Nanobody design against a RelE/StbE family toxin

The target is a bacterial addiction module toxin of the RelE/StbE family, possibly a single domain of the full protein.

Target sequence: MRIIARSTLREFWEVHTDVEQALRAWIDDVAQADWQSPADIKSVYANASFIANNRVVFNIKGNNYRLIVHVRYDISIIFIRFVGSHAEYDKINAETI

Starting nanobody: AVQLQASGGGFVQPGGSLRLSCAASGFTDRIIIMGWFRQAPGKEREFVSYIIWSDGSTYYEDSVKGRFTISRDNSKNTVYLQMNSLRAEDTATYYCAAIARKPGSTSPEGADYWGQGTQVTVSS

Predicted structure:
């Protein structure tokens, strides 16, 4: 699947170097994936949360970081909406960001 | 050859408005997404807005929500960005970008095609 934008994730791990390996692994998984439904994602990321508007919340590096994406299965594209610490995630609305 | 022609930039006072347009030509495959990125001096290119061609769904970066509106004209393969309530921090070169059905670029931004950019300067 295509990711828009990988640079958002790189900018984040350049400041938060402890998350780099986990985000790179996530990017590699997505790049090689052909997810057609939430079930396909859940088969790889059992702890992912599925919320309104085809959004998925991933736990990255355990429970330290949250990654919110919007998934368009029809065009095989994942849009990065948010990446941040657990504390930053608590301050945002995942359904609208 | 595919071309994206961006226009409509200029100088404007804070609180003012500008409308950018981007005309796409030379596409042999169906356009999937068109959108806008911007780059201020000394910063990386950042996402502004995009529109999905199949259903017209729109997405905005948080700092522009409620102020910017992306729209399209399917008959002309053209996207527009209406920018209202402009602020000094909106000063940047604005780039039109596109994704077509045929796979293309490995760009970190994920877009296959880029326009030359149009300058927007917001200053009193």

The site spans several strands and an adjacent helix. On the target, hydrophobic I4, I75, I77 and F79 lie among R2, H70, R72 and R81, while the helix presents R6, S7, R10, E11 and E14. Residues are numbered sequentially along each chain, not by an antibody scheme. All structures and effects on binding are computed, not measured.

Each step is compared with the parent sequence, the best design up to that point.

Step 1. D55W/P108L is a predicted loss. In the parent sequence, CDR2 residue D55 forms a salt bridge with target R72, and CDR3 residue P108 makes backbone hydrogen bonds with target R6 and S7. The mutations remove a complementary charge and a rigid proline. Either could matter, but the variant cannot be placed reliably.

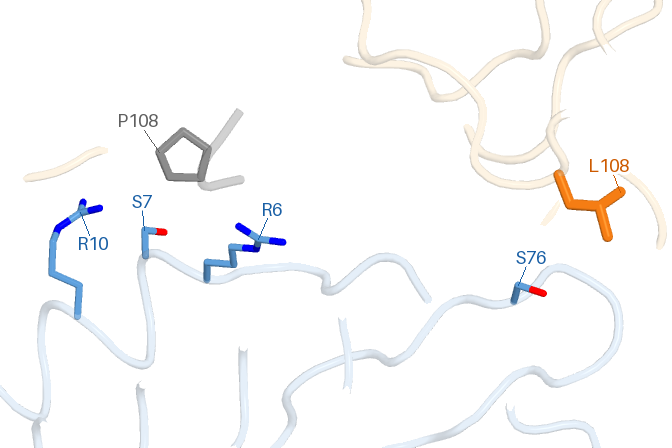
P108L near target R6, S7 and R10, overlaid on the parent pose, with the old side chain gray, the new one orange and target residues blue. The close-ups each come from a single predicted structure, whose polar contacts are dashed; a bond that most other predictions lack is treated as absent in the text.

Step 2. I99L/E109D, both in CDR3, is predicted to be harmless but brings no gain, so it is not kept. I99 lies against target R2 and I4, whereas L99 reaches only R2. E109 only grazes the target, and the shorter aspartate finds no lasting partner. The binder shifts, and new CDR2 contacts with target I75 and F79 may offset the lost packing.

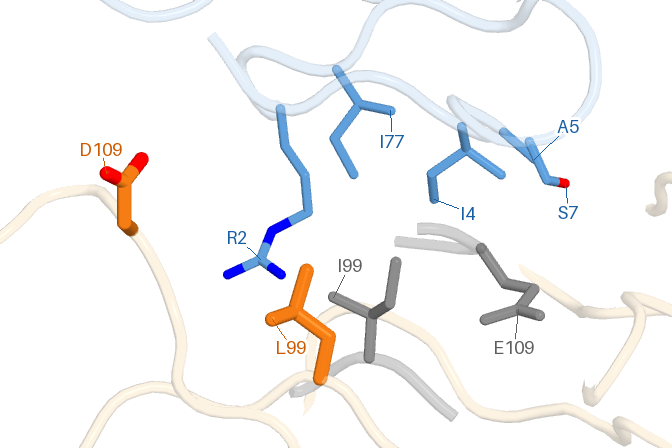
I99L/E109D with target R2, I4, A5, S7 and I77.

Step 3. I32Y/G110W leaves the prediction essentially unchanged and is set aside. CDR1 position 32 rests on target I75 with either side chain. In CDR3, W110 trades glycine's backbone hydrogen bond to target R2 for packing against I4 and A5. The pose moves and framework E44 loses its salt bridge to target R10, so gains and losses may cancel.

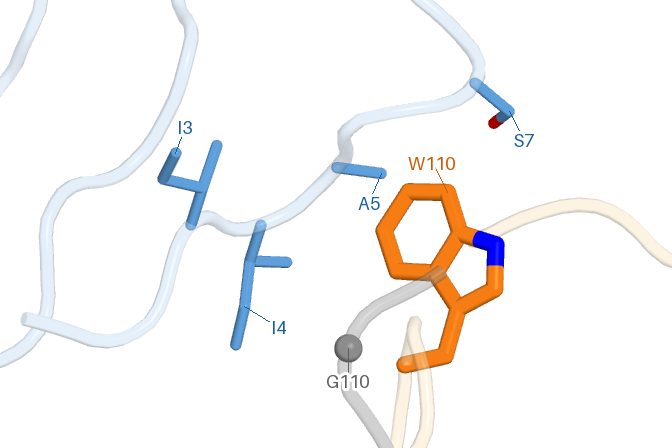
G110W beside target I3, I4, A5 and S7.

Step 4. Y50E/G104R is disfavored by the calculation. CDR2 residue Y50 sits against target F79, while CDR3 residue G104 only brushes target R2. No dependable pose emerges for the variant. A carboxylate facing a hydrophobic surface is a plausible cause, as is a new positive charge near an arginine.

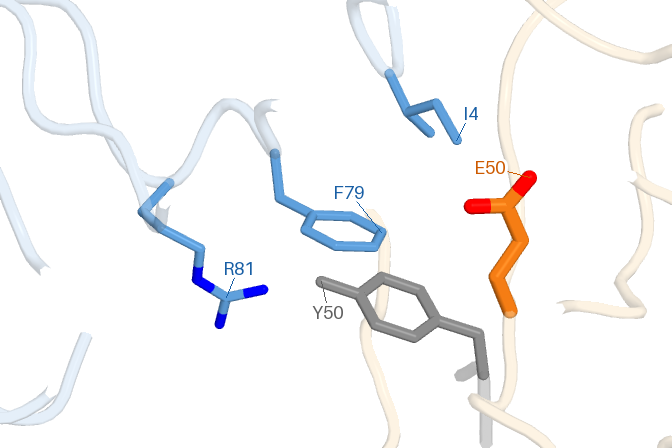
Y50E with target I4, F79 and R81.

Step 5. I33V/I99Y gives a predicted gain and becomes the parent sequence. CDR1 position 33 keeps target F79 and exchanges I75 for I4. In CDR3, Y99 also lies on target I4, where isoleucine touched both R2 and I4. The binder resettles, adding framework contacts from E44 and R45 to target R10. Better coverage of the hydrophobic patch may be responsible, though neither mutation can be credited alone.

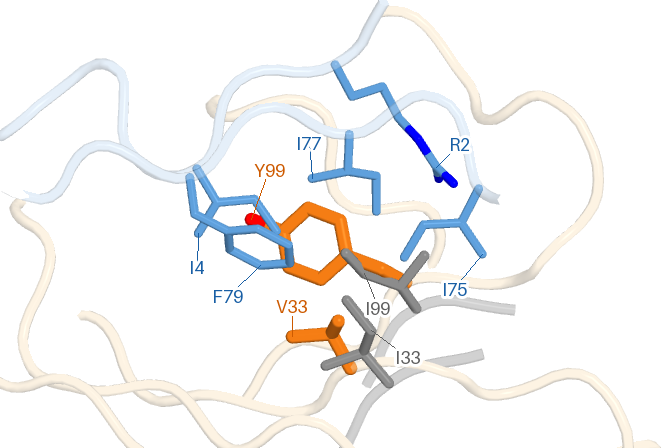
I33V/I99Y with target R2, I4, I75, I77 and F79.

Step 6. A100Y/G110W is expected to hurt badly. In CDR3, the A100 backbone hydrogen-bonds to target R2, which G110 lightly touches. With two large aromatic residues here, the model finds no reliable placement. G110W was tolerated in step 3, so suspicion falls on A100Y or the combined bulk, although the parent sequence has since changed.

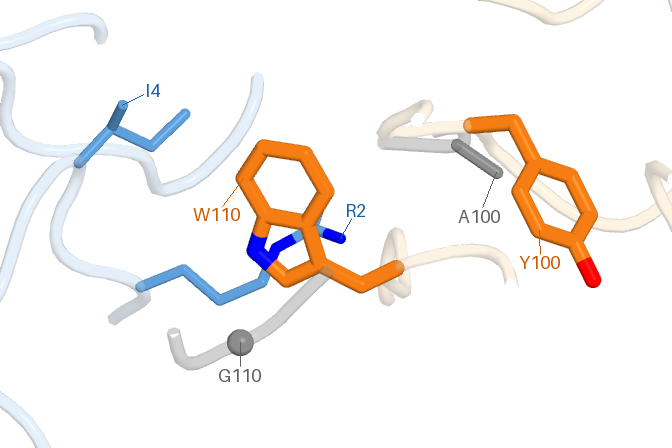
A100Y/G110W overlaid on the parent pose, near target R2 and I4.

Step 7. V33L/Y59D comes out neutral in the calculation and is not adopted. L33 covers target I4 and F79 just as valine does. In CDR2, Y59 leans on target R81 and hydrogen-bonds to its backbone, while D59 forms a salt bridge with it instead. The two ways of engaging this arginine appear roughly interchangeable.

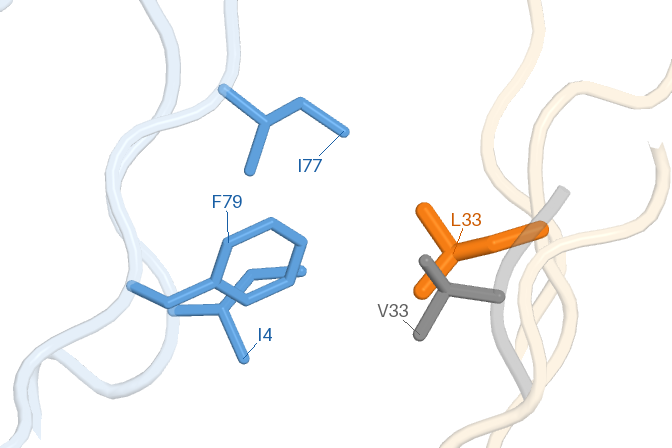
V33L against target I4, I77 and F79.

Step 8. R101P/G104Y makes no appreciable predicted difference, and the parent sequence stands. Both CDR3 positions are peripheral: 101 skims target R2 and I75 before and after, and 104 has no stable contact in either form. Binder E109 loses its salt bridge to target R10 and its hydrogen bond to S7, with no evident net cost.

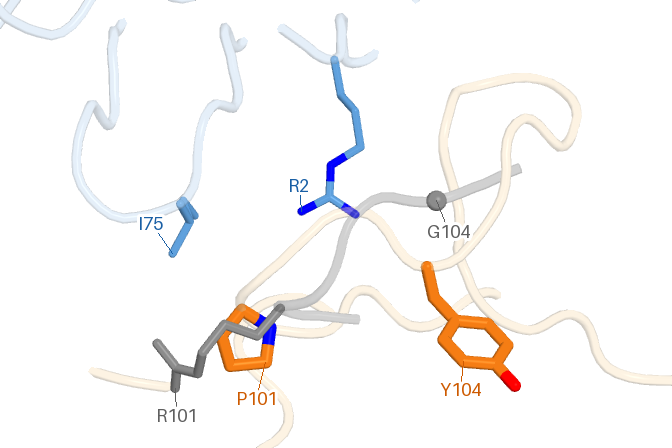
R101P/G104Y with target R2 and I75.

Step 9. R101A/E109F is predicted to be harmful. In the parent sequence, E109 hydrogen-bonds to the backbone of target R6 and S7 and pairs with R10. A phenylalanine side chain can do neither. Since position 101 makes little contact and accepted proline, E109F is the likelier cause, but the variant's pose is too uncertain to confirm this.

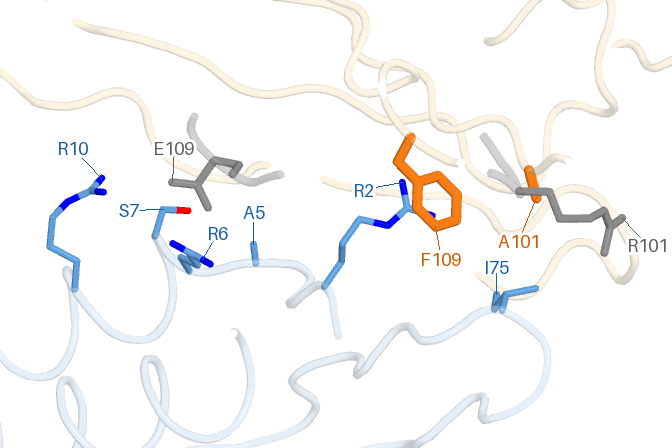
R101A/E109F overlaid on the parent pose, near target R2, R6, S7 and R10.

Step 10. Y50M/Y59F produces a large predicted gain, and both CDR2 mutations are carried forward. Y50 contacts target I4 and F79 and hydrogen-bonds to R81, whereas M50 keeps only I4. F59 gives up the tyrosine's hydrogen bond to the target R81 backbone but spreads across H70, F79 and R81. Binder F47 also gains contact with target I4, and binder I52 with target R72. Well-fitted nonpolar packing seems to outweigh the two lost hydrogen bonds.

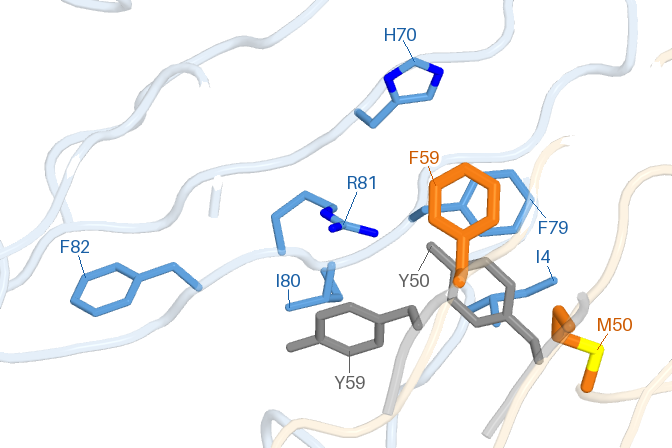
Y50M/Y59F with target I4, H70, F79 and R81.

Step 11. For Y99I/A111I, the calculation returns a loss. Y99 now spans target R2 and I4, but isoleucine holds only R2. Also in CDR3, I111 just grazes target I4, where alanine had no stable contact. A backbone hydrogen bond to target R2 passes from binder A100 to G110. Together with step 5, this suggests that a broad aromatic ring suits position 99.

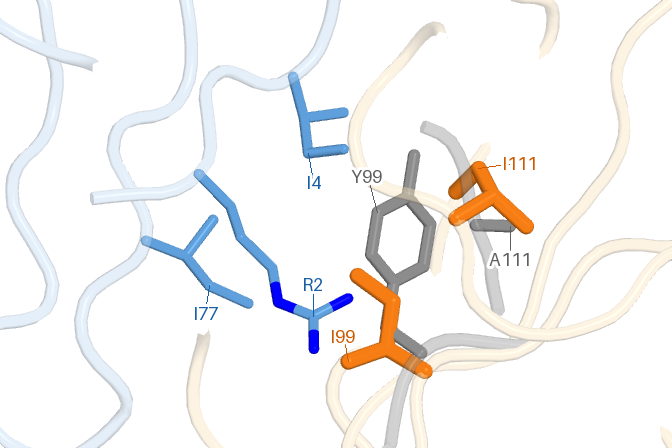
Y99I/A111I beside target R2, I4 and I77.

Step 12. M50I/S54Y is expected to hurt. Position 50 moves its packing from target I4 to F79, and CDR2 position 54 swaps a glancing contact with target R72 for one with I75. Branched isoleucine may fit less well than flexible methionine, though the added tyrosine could also contribute.

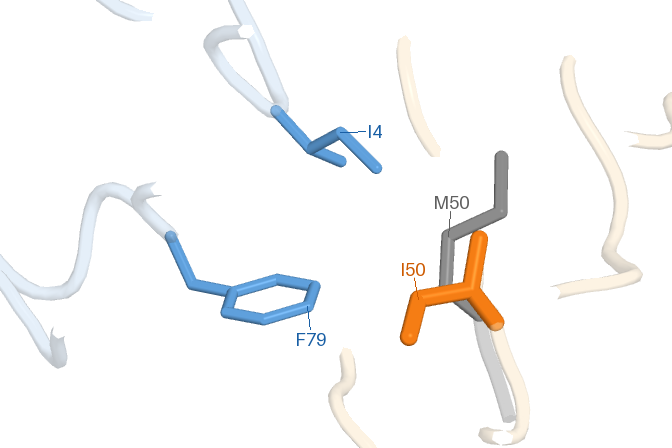
M50I with target I4 and F79.

Step 13. The calculation disfavors R101I/P108Y. The backbone hydrogen bond from P108 to target R6 disappears, as do the faint contacts of R101, and neither replacement engages the target steadily. As in step 1, removing this proline accompanies a predicted loss, perhaps because it shapes CDR3 for the helix.

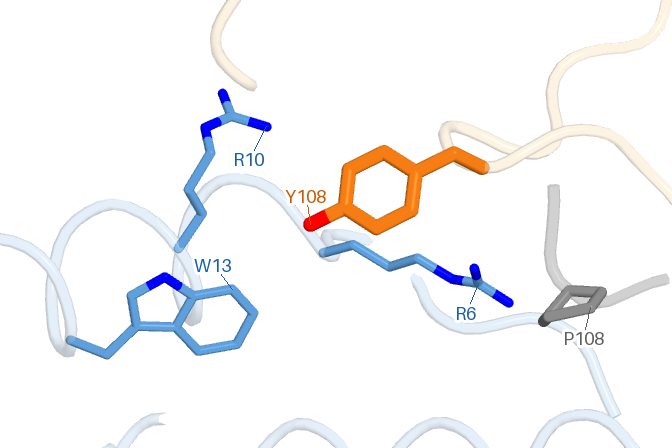
P108Y near target R6, R10 and W13, with the parent binder overlaid on the new pose.

Step 14. A100D/K102R is predicted to be helpful and joins the parent sequence. D100 retains alanine's backbone hydrogen bond to target R2, while CDR3 position 102 loses its marginal contact with that residue. These contacts do not explain the gain. An acid near the arginine might help electrostatically, but no new salt bridge appears.

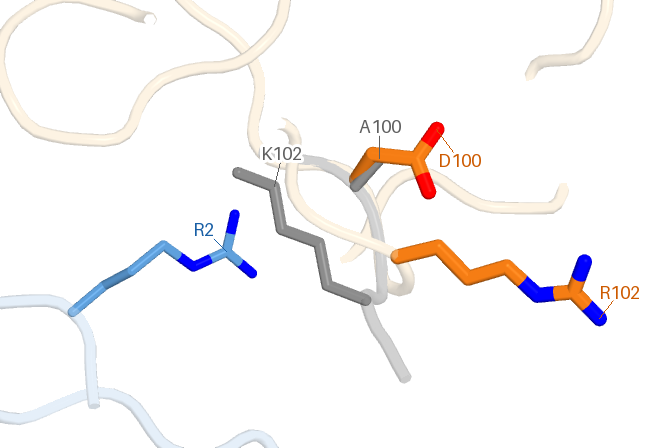
A100D/K102R beside target R2.

Step 15. T58V/D112N results in a predicted loss. CDR2 residue T58 hardly reaches target R81, and valine makes no lasting contact. In CDR3, the salt bridge from D112 to target R2 becomes a hydrogen bond from N112. Because aspartate and asparagine are similar in shape, the missing charge is the likely explanation.

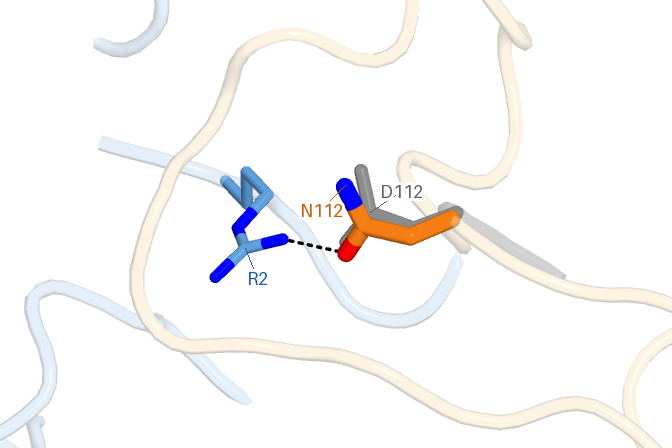
D112N facing target R2.

Step 16. I32M/P103D is strongly disfavored by the calculation. M32 preserves the contact with target I75, but CDR3 residue P103 packs against target R2 and aspartate scarcely touches it, despite its opposite charge. Hydrogen bonds from binder R45 and E109 to the target helix also vanish. Losing the proline may disturb the loop and how the binder sits.

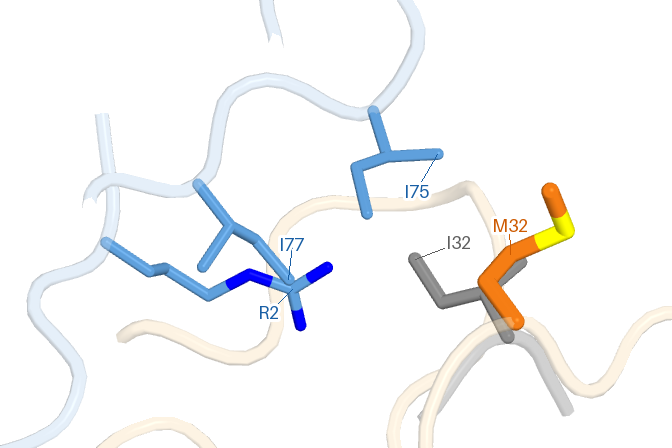
I32M with target R2, I75 and I77.

Step 17. Y99N/P103L is predicted to be very harmful. Small, polar N99 retains little of tyrosine's packing on target R2 and I4, and L103 offers R2 a backbone hydrogen bond in place of proline's packing. Framework R45 and F47 lose contacts with target R10, A5 and S7. The result fits roles for both rings without separating them.

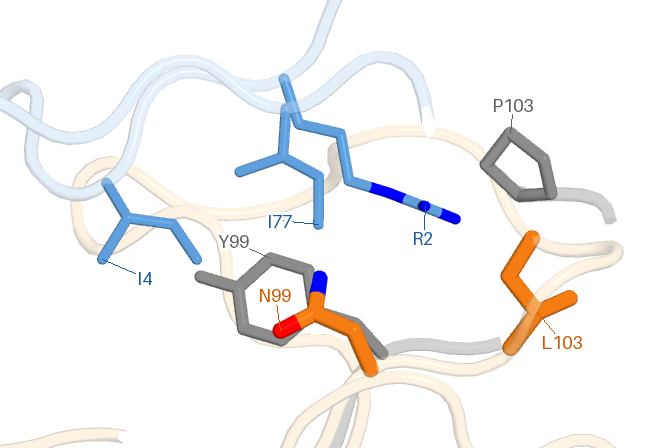
Y99N/P103L with target R2, I4 and I77.

The best design comes from step 14 and carries I33V/Y50M/Y59F/I99Y/A100D/K102R. It is predicted to bind far better than the start, with a confidently modelled interface.

Final sequence: AVQLQASGGGFVQPGGSLRLSCAASGFTDRIIVMGWFRQAPGKEREFVSMIIWSDGSTFYEDSVKGRFTISRDNSKNTVYLQMNSLRAEDTATYYCAAYDRRPGSTSPEGADYWGQGTQVTVSS

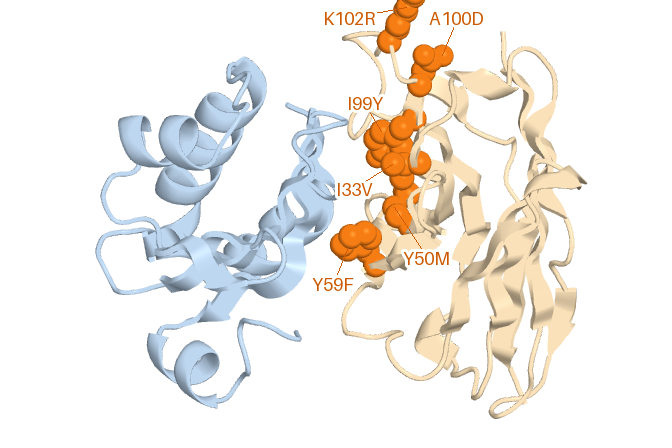
The final complex, with the target pale blue, the binder pale orange and side chains that differ from the start as orange spheres.

The predictions favor a binder that covers target I4 and F79 with well-fitted nonpolar or aromatic side chains. Binder F47, M50 and Y99 surround target I4, binder I52 and F59 meet target F79, and binder I32 rests on target I75. Position 33 appears to accept either valine or leucine. Since mutations come in pairs, preferences at single positions remain inferences.

Around this patch, the predictions favor keeping acidic partners: binder D112 for target R2, D55 for target R72, and E109 for the backbone at the start of the target helix. Target R2 also receives packing from binder Y99 and P103 and backbone hydrogen bonds from D100 and G110. The changes to avoid, each seen in disfavored pairs, are replacing binder P103 or P108, neutralizing those three acids, placing glutamate or isoleucine at 50, shrinking Y99, and putting large aromatic residues at both 100 and 110.